Designing a minibinder against a Nocardia LysR substrate-binding domain

The target is a LysR substrate-binding domain-containing protein from Nocardia, possibly just one domain of it: MRHQPTALGWVETEVSDAPMWDRAQVRRLARHLGYVVVWPEPSVIPLVDQVRAADVDVVITPSPGHLSPLVLNAVLYVAEIETCSPRLSFARWTALREGVFA

The starting design is a 71-residue helical minibinder: SKEEFIELMKSELEEVADEVGSDEEFEEEKERLLEQFANAIKGAADEEAIEQLKDAFLEYYRALFKAKLAQ

A model of the two together, with the target as the first chain:
């Protein structure tokens, strides 16, 4: 049986002025990259724990402003992050280990 | 020492701000990020963890500039 890889969609409602638009942009990027999007349930659980529970390798979010530097650091231990606008990619920390000297 | 990392972070944030030509909004964000960084390193297990926090904060700050330019 074939299955598509999954990505965790992340839209921070306190940041978003248009949550339905933001979710559509996340779905659009996910489709372009070959992922099926799963959406987290409303929760006080930290994003990194939701990523672990969903067993995904990537988080897709509308823009960097939907994250914080602490969240960015924590998630990059377990998944990569893709943003829609601007279009940015953040590699997992393990993938960047050789660049620590820079 | 942790104070040395805070001074380094301040210097690197200033270098990023100078490189991209920041405005008043991003100067306020710089100050906020420095304060958050100073708090975050209090719980860091070792210097490697502090370095990763520094890298994440710098990348986040750069990403905010890119987000503003893309709007």
């Amino acid at each position: 049986m074939r299955h598509q890889p999954t990505a965790l969609g992340w839209v921070e409602t306190e940041v978003s002025d248009a949550p339905m638009w933001d979710r559509a942009q996340v779905r659009r990027l996910a489709r372009h990259l070959g992922y099926v999007v799963v959406w987290p349930e409303p929760s006080v659980i930290p994003l990194v724990d939701q990523v672990r529970a969903a067993d995904v390798d990537v988080v897709i979010t509308p823009s960097p402003g939907h994250l914080s530097p602490l969240v960015l650091n924590a998630v990059l231990y377990v998944a990569e992050i893709e943003t829609c606008s601007p279009r940015l990619s953040f590699a997992r920390w393990t993938a960047l280990r050789e660049g620590v000297f820079a | 020492s942790k104070e040395e990392f805070i001074e380094l972070m301040k210097s690197e944030l200033e270098e990023v701000a100078d490189e991209v030509g920041s405005d008043e909004e991003f100067e306020e964000e710089k100050e906020r990020l420095l304060e958050q960084f100073a708090n975050a390193i209090k719980g860091a297990a070792d210097e490697e963890a502090i370095e990763q926090l520094k890298d994440a904060f710098l990348e986040y700050y750069r990403a905010l500039f890119k987000a503003k330019l893309a709007q």

The binder rests mainly on its third helix. There, Gln52 hydrogen-bonds to the target's Tyr77, Ala56 meets target Asn73 and Trp93, and Phe57 covers target Pro69 and Leu70. Binder Tyr60 lies along target Leu67, Ser68 and Pro69, hydrogen-bonding to the Leu67 backbone. Further on, binder Ala63 touches target Pro64, while binder Lys66, Ala67 and Ala70 gather around the target's Pro86 loop, with Lys66 also reaching Leu88. From the second helix, binder Leu33 leans on target Pro69.

All structures and outcomes here are computed predictions, not measurements. Each step makes one or more replacements in the binder and is compared with the running best, initially the starting design.

1. Is any binding penalty predicted from Ala70Val? Result: Yes, a large one. Ala70, at the end of the third helix, rests against target Pro86, whereas the valine variant cannot be placed reliably on the target. A branched side chain may fit this spot poorly.

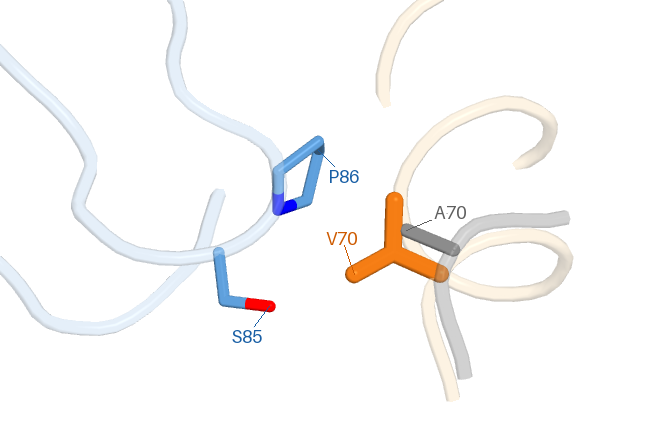
Ala70Val overlaid on the earlier pose near target Ser85 and Pro86, with the old side chain gray, the new one orange and target residues blue. Here and below, any dashes link polar atoms that lie close in one sampled model; some don't hold up in repeat predictions, and the text doesn't count them.

2. Up, down or flat: where does Gln52Val/Ala56Leu send predicted binding? Result: Sharply down. No dependable pose emerges. Valine cannot make Gln52's side-chain hydrogen bond to target Tyr77, and leucine adds bulk where Ala56 meets target Asn73 and Trp93. Either could be responsible.

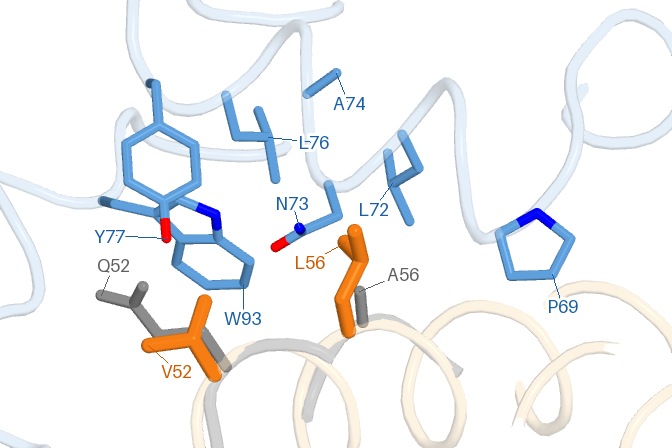
Gln52Val/Ala56Leu overlaid on the earlier pose near target Asn73, Tyr77 and Trp93.

3. What happens to predicted binding when the binder carries Leu33Tyr? Result: It deteriorates greatly. Leu33 offers target Pro69 a nonpolar surface from the second helix, and with tyrosine the binder's position becomes uncertain. The larger ring may not fit there.

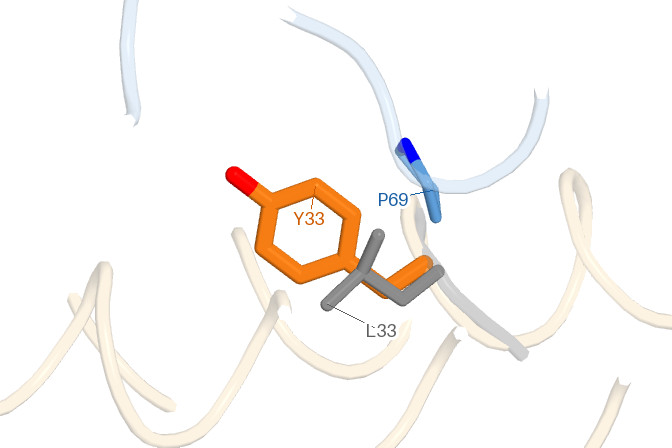
Leu33Tyr overlaid on the earlier pose beside target Pro69.

4. Is the target expected to be bound less tightly after Gln36Glu/Lys66Met? Result: No, more tightly, and this becomes the running best. Binder position 36 only grazes target Pro69 before and after. Met66 keeps lysine's contact with target Pro86 but leaves Leu88. An uncharged chain may suit that nonpolar patch, though neither replacement can be credited alone.

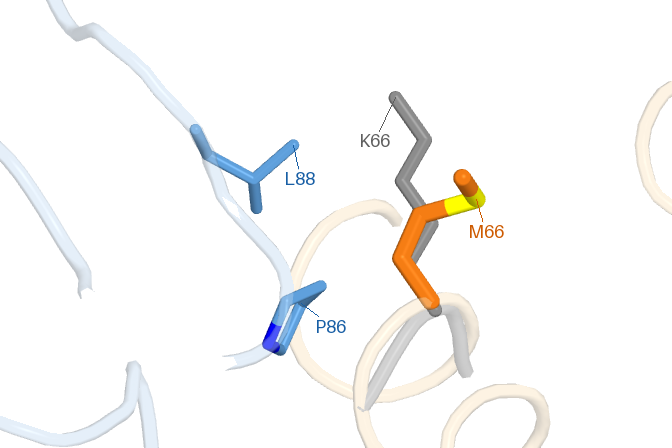
Lys66Met beside target Pro86 and Leu88.

5. Is the modelled interaction likely to be reinforced by Glu36Tyr/Ala63Ile? Result: No, it is badly undermined. Glu36 skims target Pro69, and Ala63 nestles against target Pro64 and Phe90. With both enlarged, the model finds no convincing arrangement. Crowding is plausible, but its source is unresolved.

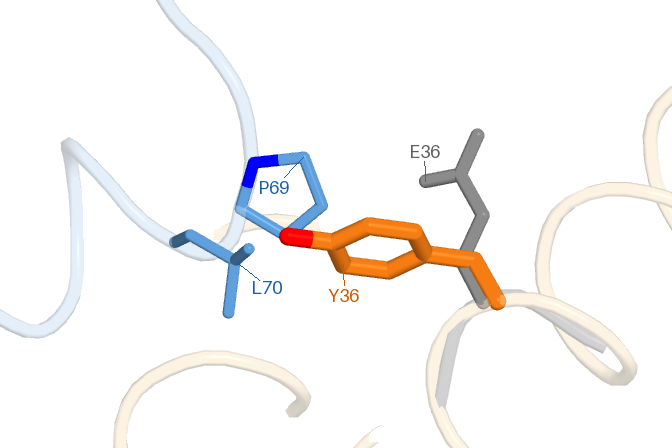
Glu36Tyr overlaid on the earlier pose near target Pro69 and Leu70.

6. Does Ala67Tyr carry a predicted binding penalty? Result: Yes, a heavy one. Tyrosine keeps alanine's contact with target Pro86 and adds target Ser63, but binder Tyr60 stops packing against target Leu67. The ring seems to gain its new contact by unsettling the helix further back.

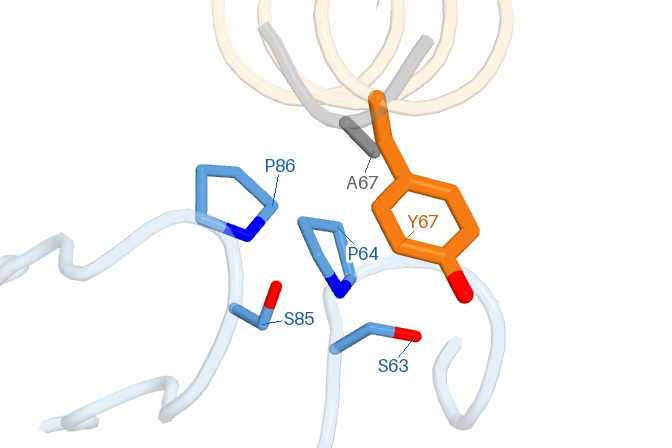
Ala67Tyr among target Ser63, Pro64, Ser85 and Pro86.

7. Does predicted binding go up, go down or stay flat with Gln52Leu/Tyr60Met? Result: Far down. The complex has no trustworthy pose. These side chains can make neither Gln52's hydrogen bond to target Tyr77 nor Tyr60's to the target Leu67 backbone, and the ring lying along Ser68 and Pro69 is gone too. The two effects cannot be separated.

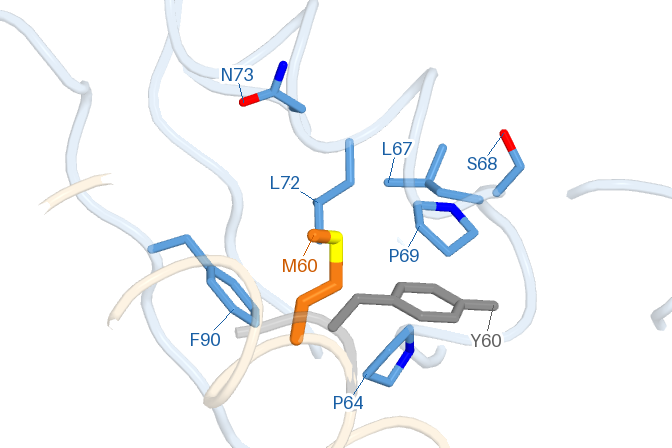
Tyr60Met near target Leu67, Ser68 and Pro69.

8. What becomes of modelled binding with Ala56Arg? Result: It deteriorates. Where alanine touches target Asn73 and Trp93, arginine touches Leu72, Asn73 and Leu76 and hydrogen-bonds to the Ala91 backbone. Binder Leu64 also gains target Pro64, and binder Met66 gains target Leu88. These additions do not pay off, perhaps because a long, charged chain sits awkwardly in a close, largely nonpolar site.

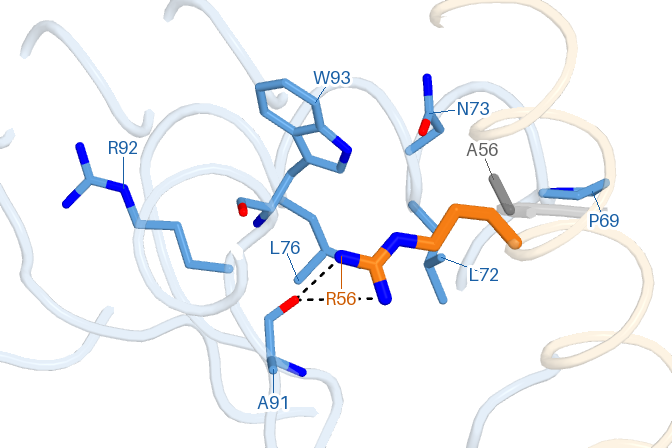
Ala56Arg among target Leu72, Asn73, Leu76, Ala91 and Trp93.

9. Is the target predicted to be held less tightly after Phe57Met? Result: Yes, much less tightly. Phe57 spreads over target Pro69 and Leu70, while the methionine variant finds no secure placement. A flexible chain is probably a poor substitute for the broad, rigid ring.

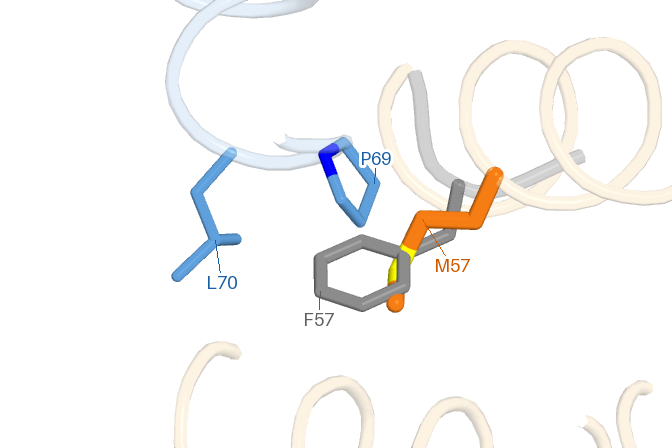
Phe57Met beside target Pro69 and Leu70.

10. Is Phe57Leu expected to reinforce the interaction? Result: No, it is expected to weaken it severely. Again the pose is uncertain. Leucine and methionine are both hydrophobic, so target Pro69 and Leu70 appear to need the size or flat face of phenylalanine as well.

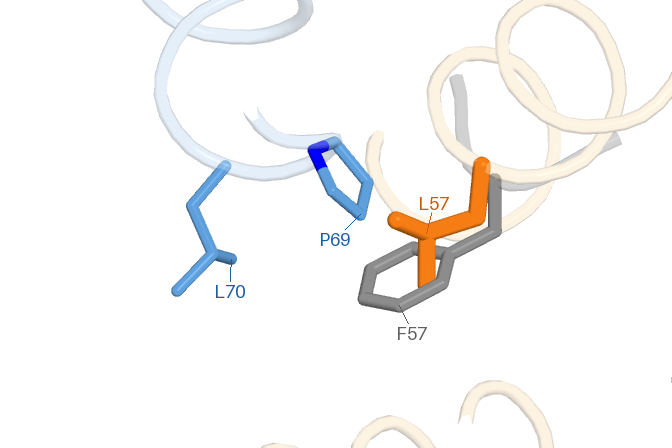
Phe57Leu overlaid on the earlier pose beside target Pro69 and Leu70.

11. Any computed binding penalty from Ala70Ser? Result: None to speak of, and no bonus, so the running best stays. Serine merely brushes target Ser85 and Pro86, where alanine packs against the proline. Taken with valine, this suggests that staying small matters more here than close contact.

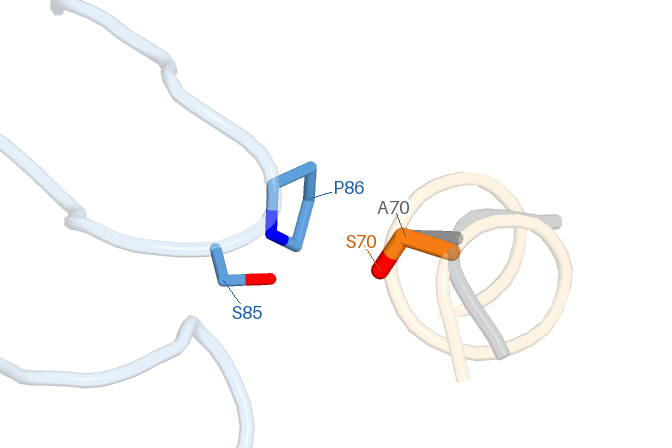
Ala70Ser beside target Ser85 and Pro86.

12. Up, down or flat: how does Gln52Arg affect predicted binding? Result: Up, making this the running best. Arginine gives up the hydrogen bond to target Tyr77 but still lies against that ring, and it adds packing on target Trp93 and a hydrogen bond to the Thr94 backbone. Its long chain and flat, charged tip plausibly suit these aromatic neighbours.

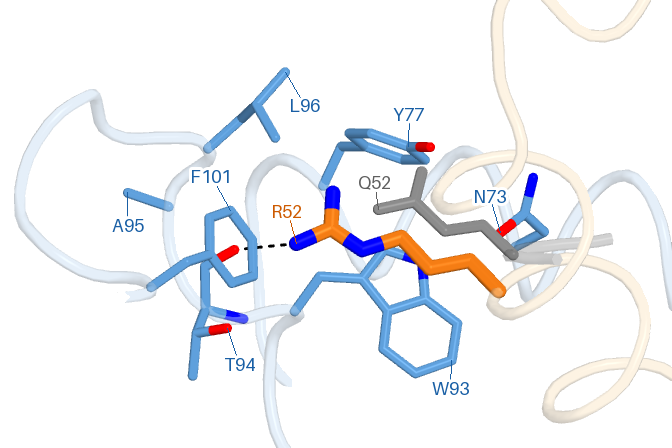
Gln52Arg near target Tyr77, Trp93 and Thr94.

13. What happens to computed binding when the binder carries Glu59Arg? Result: It stays about level, and the replacement is not kept. Both side chains rest on target Phe90 from the third helix. The contact probably uses their hydrocarbon stems, leaving the sign of the charge unimportant.

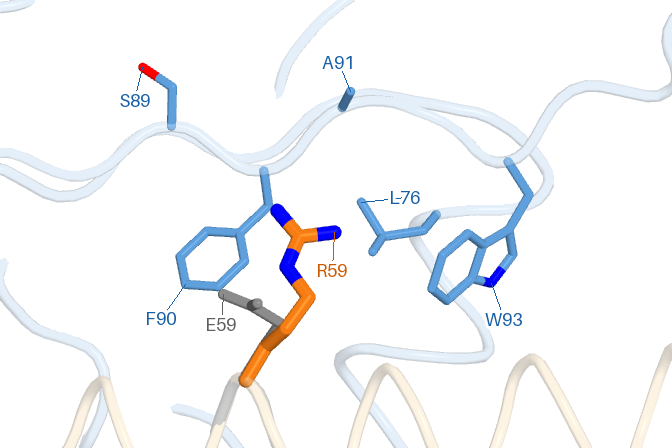
Glu59Arg beside target Phe90.

14. Will the target be bound less tightly in the model after Ala56Leu? Result: Yes, far less tightly. Leucine keeps alanine's contacts with target Leu72 and Asn73 and adds Leu76 and Trp93. However, binder Arg52 loses both its packing on target Tyr77 and its hydrogen bond to Thr94. As with arginine at 56, the site seems to have little room for a bigger residue.

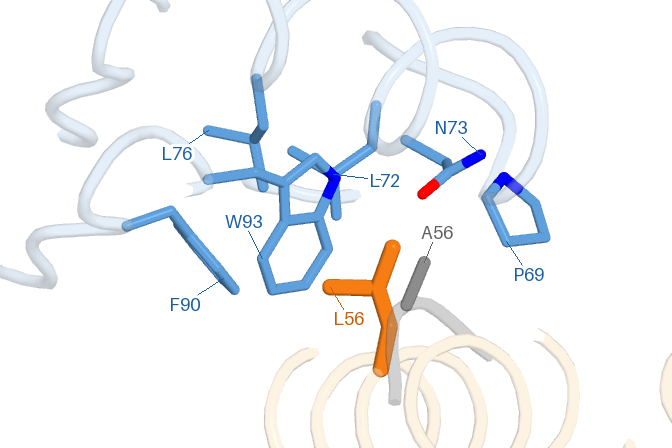
Ala56Leu among target Leu72, Asn73, Leu76 and Trp93.

15. Is the predicted interaction reinforced by Arg52Tyr/Met66Ile? Result: No, it is greatly undermined. In the running best, Arg52 engages target Tyr77, Trp93 and Thr94, and Met66 lies on target Pro86 and Leu88. The variant yields no reliable pose. Stiffer side chains may follow these surfaces poorly, but neither can be singled out.

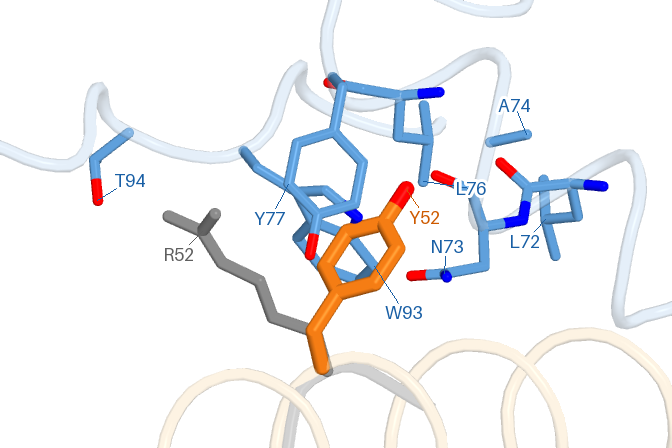
Arg52Tyr overlaid on the earlier pose near target Tyr77, Trp93 and Thr94.

16. Is a binding penalty expected from Glu12Leu? Result: Yes, a steep one. Glu12, in the first helix, has no consistent contact with the target, yet the variant's placement becomes doubtful. The contacts do not explain this, though an effect on the binder's own fold is possible.

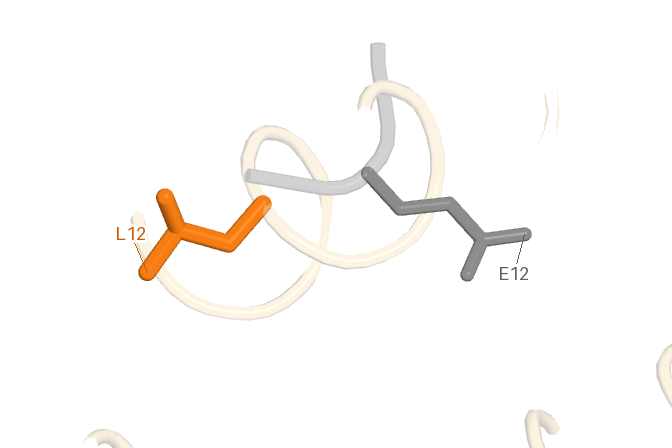
Glu12Leu, with no target residue close enough to draw.

17. Which way does Glu36Lys/Tyr60Met move predicted binding: up, down or flat? Result: A long way down. No credible pose forms. Glu36 only skirts target Pro69 and Leu70, whereas Tyr60 hydrogen-bonds to target Leu67 and packs along it, Ser68 and Pro69. Tyr60Met also features in step 7, making it the likelier cause, though it is not tested alone.

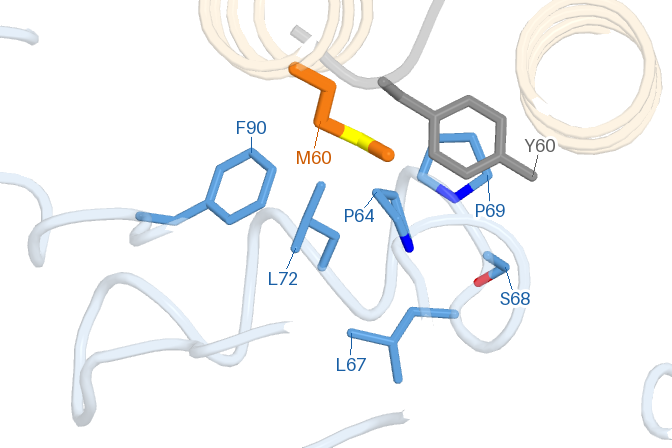
Tyr60Met beside target Leu67, Ser68 and Pro69.

18. How does predicted binding respond to Glu29Lys? Result: It improves, and this becomes the running best. Neither residue makes lasting contact with the target from this second-helix position. Meanwhile, binder Arg52 loses its hydrogen bond to target Thr94, and binder Met66 leaves target Pro86. The contacts do not account for the gain, which may be an indirect effect of reversing the charge.

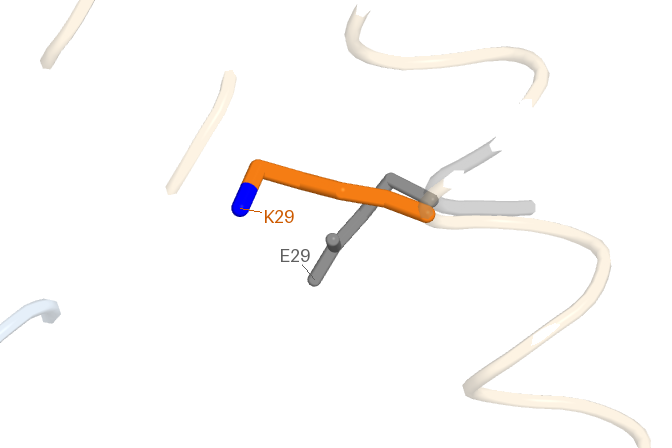
Glu29Lys, with no target residue near enough to show.

19. Is the target expected to be held less tightly after Ala40Ile? Result: Yes, much less tightly. Ala40, in the second helix, just grazes target Leu70, but isoleucine presses on target Asn73 and Phe101, and the pose shifts. Binder Leu33 and Glu36 gain target Pro69, and binder Leu53 gains target Trp93. In exchange, binder Arg52 leaves target Tyr77, and binder Ala56 leaves target Leu72 and Asn73. The added bulk seems to lever the third helix out of its seat.

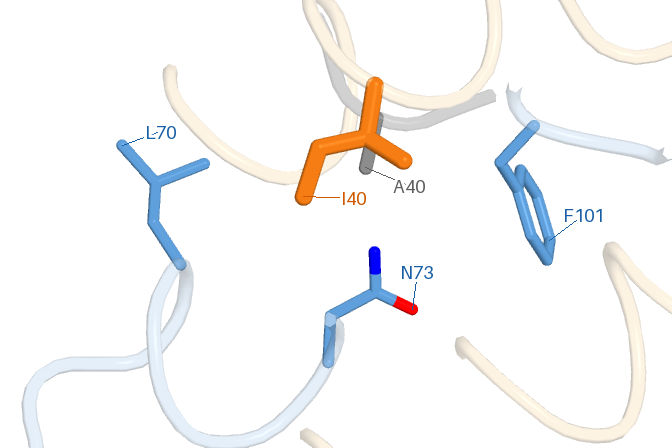
Ala40Ile near target Leu70, Asn73 and Phe101, with the old binder overlaid on the new pose.

The overall best comes from step 18 and carries Glu29Lys/Gln36Glu/Gln52Arg/Lys66Met. It is predicted to bind far better than the starting design, with a confidently modelled interface. Its sequence is: SKEEFIELMKSELEEVADEVGSDEEFEEKKERLLEEFANAIKGAADEEAIERLKDAFLEYYRALFMAKLAQ

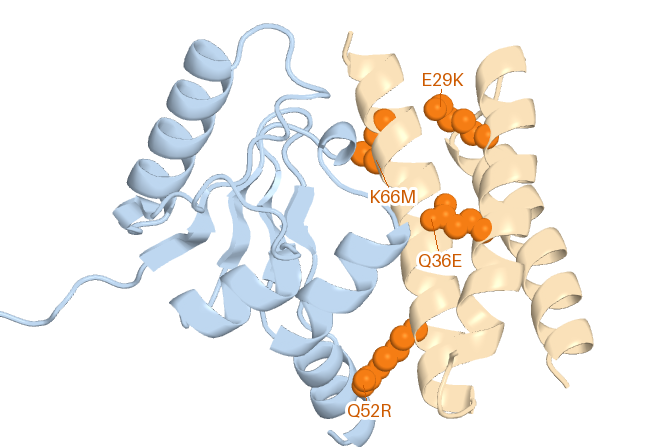
The whole final complex, with the target pale blue, the binder pale orange and side chains that differ from the start as orange spheres.

For this target, the predictions favor an interface carried by the binder's third helix, with aromatic residues at its centre. Phe57 covers target Pro69 and Leu70, and Tyr60 lies along Leu67 to Pro69 with a backbone hydrogen bond, although the evidence for Tyr60 comes only from paired replacements. At binder position 52 they favor arginine against target Tyr77 and Trp93. It sits near the like-charged target Arg97, which forms a salt bridge with binder Glu48. Binder Leu53, Asp55 and Leu64 add packing on target Asn73, Trp93 and Pro64, respectively.

The predictions also favor small residues where the helix lies close: alanine at 56 and 67, alanine or serine at 70 and, less certainly, alanine at 63. Met66 on target Leu88 and Glu36 are favored as a pair, while position 59 accepts either glutamate or arginine. Away from the target, Lys29 and Glu12 are preferred for reasons the contacts leave open. The changes to avoid are removing the central rings, enlarging Leu33 or Ala40, and adding bulk at the small positions, where new contacts repeatedly come with weaker predicted binding.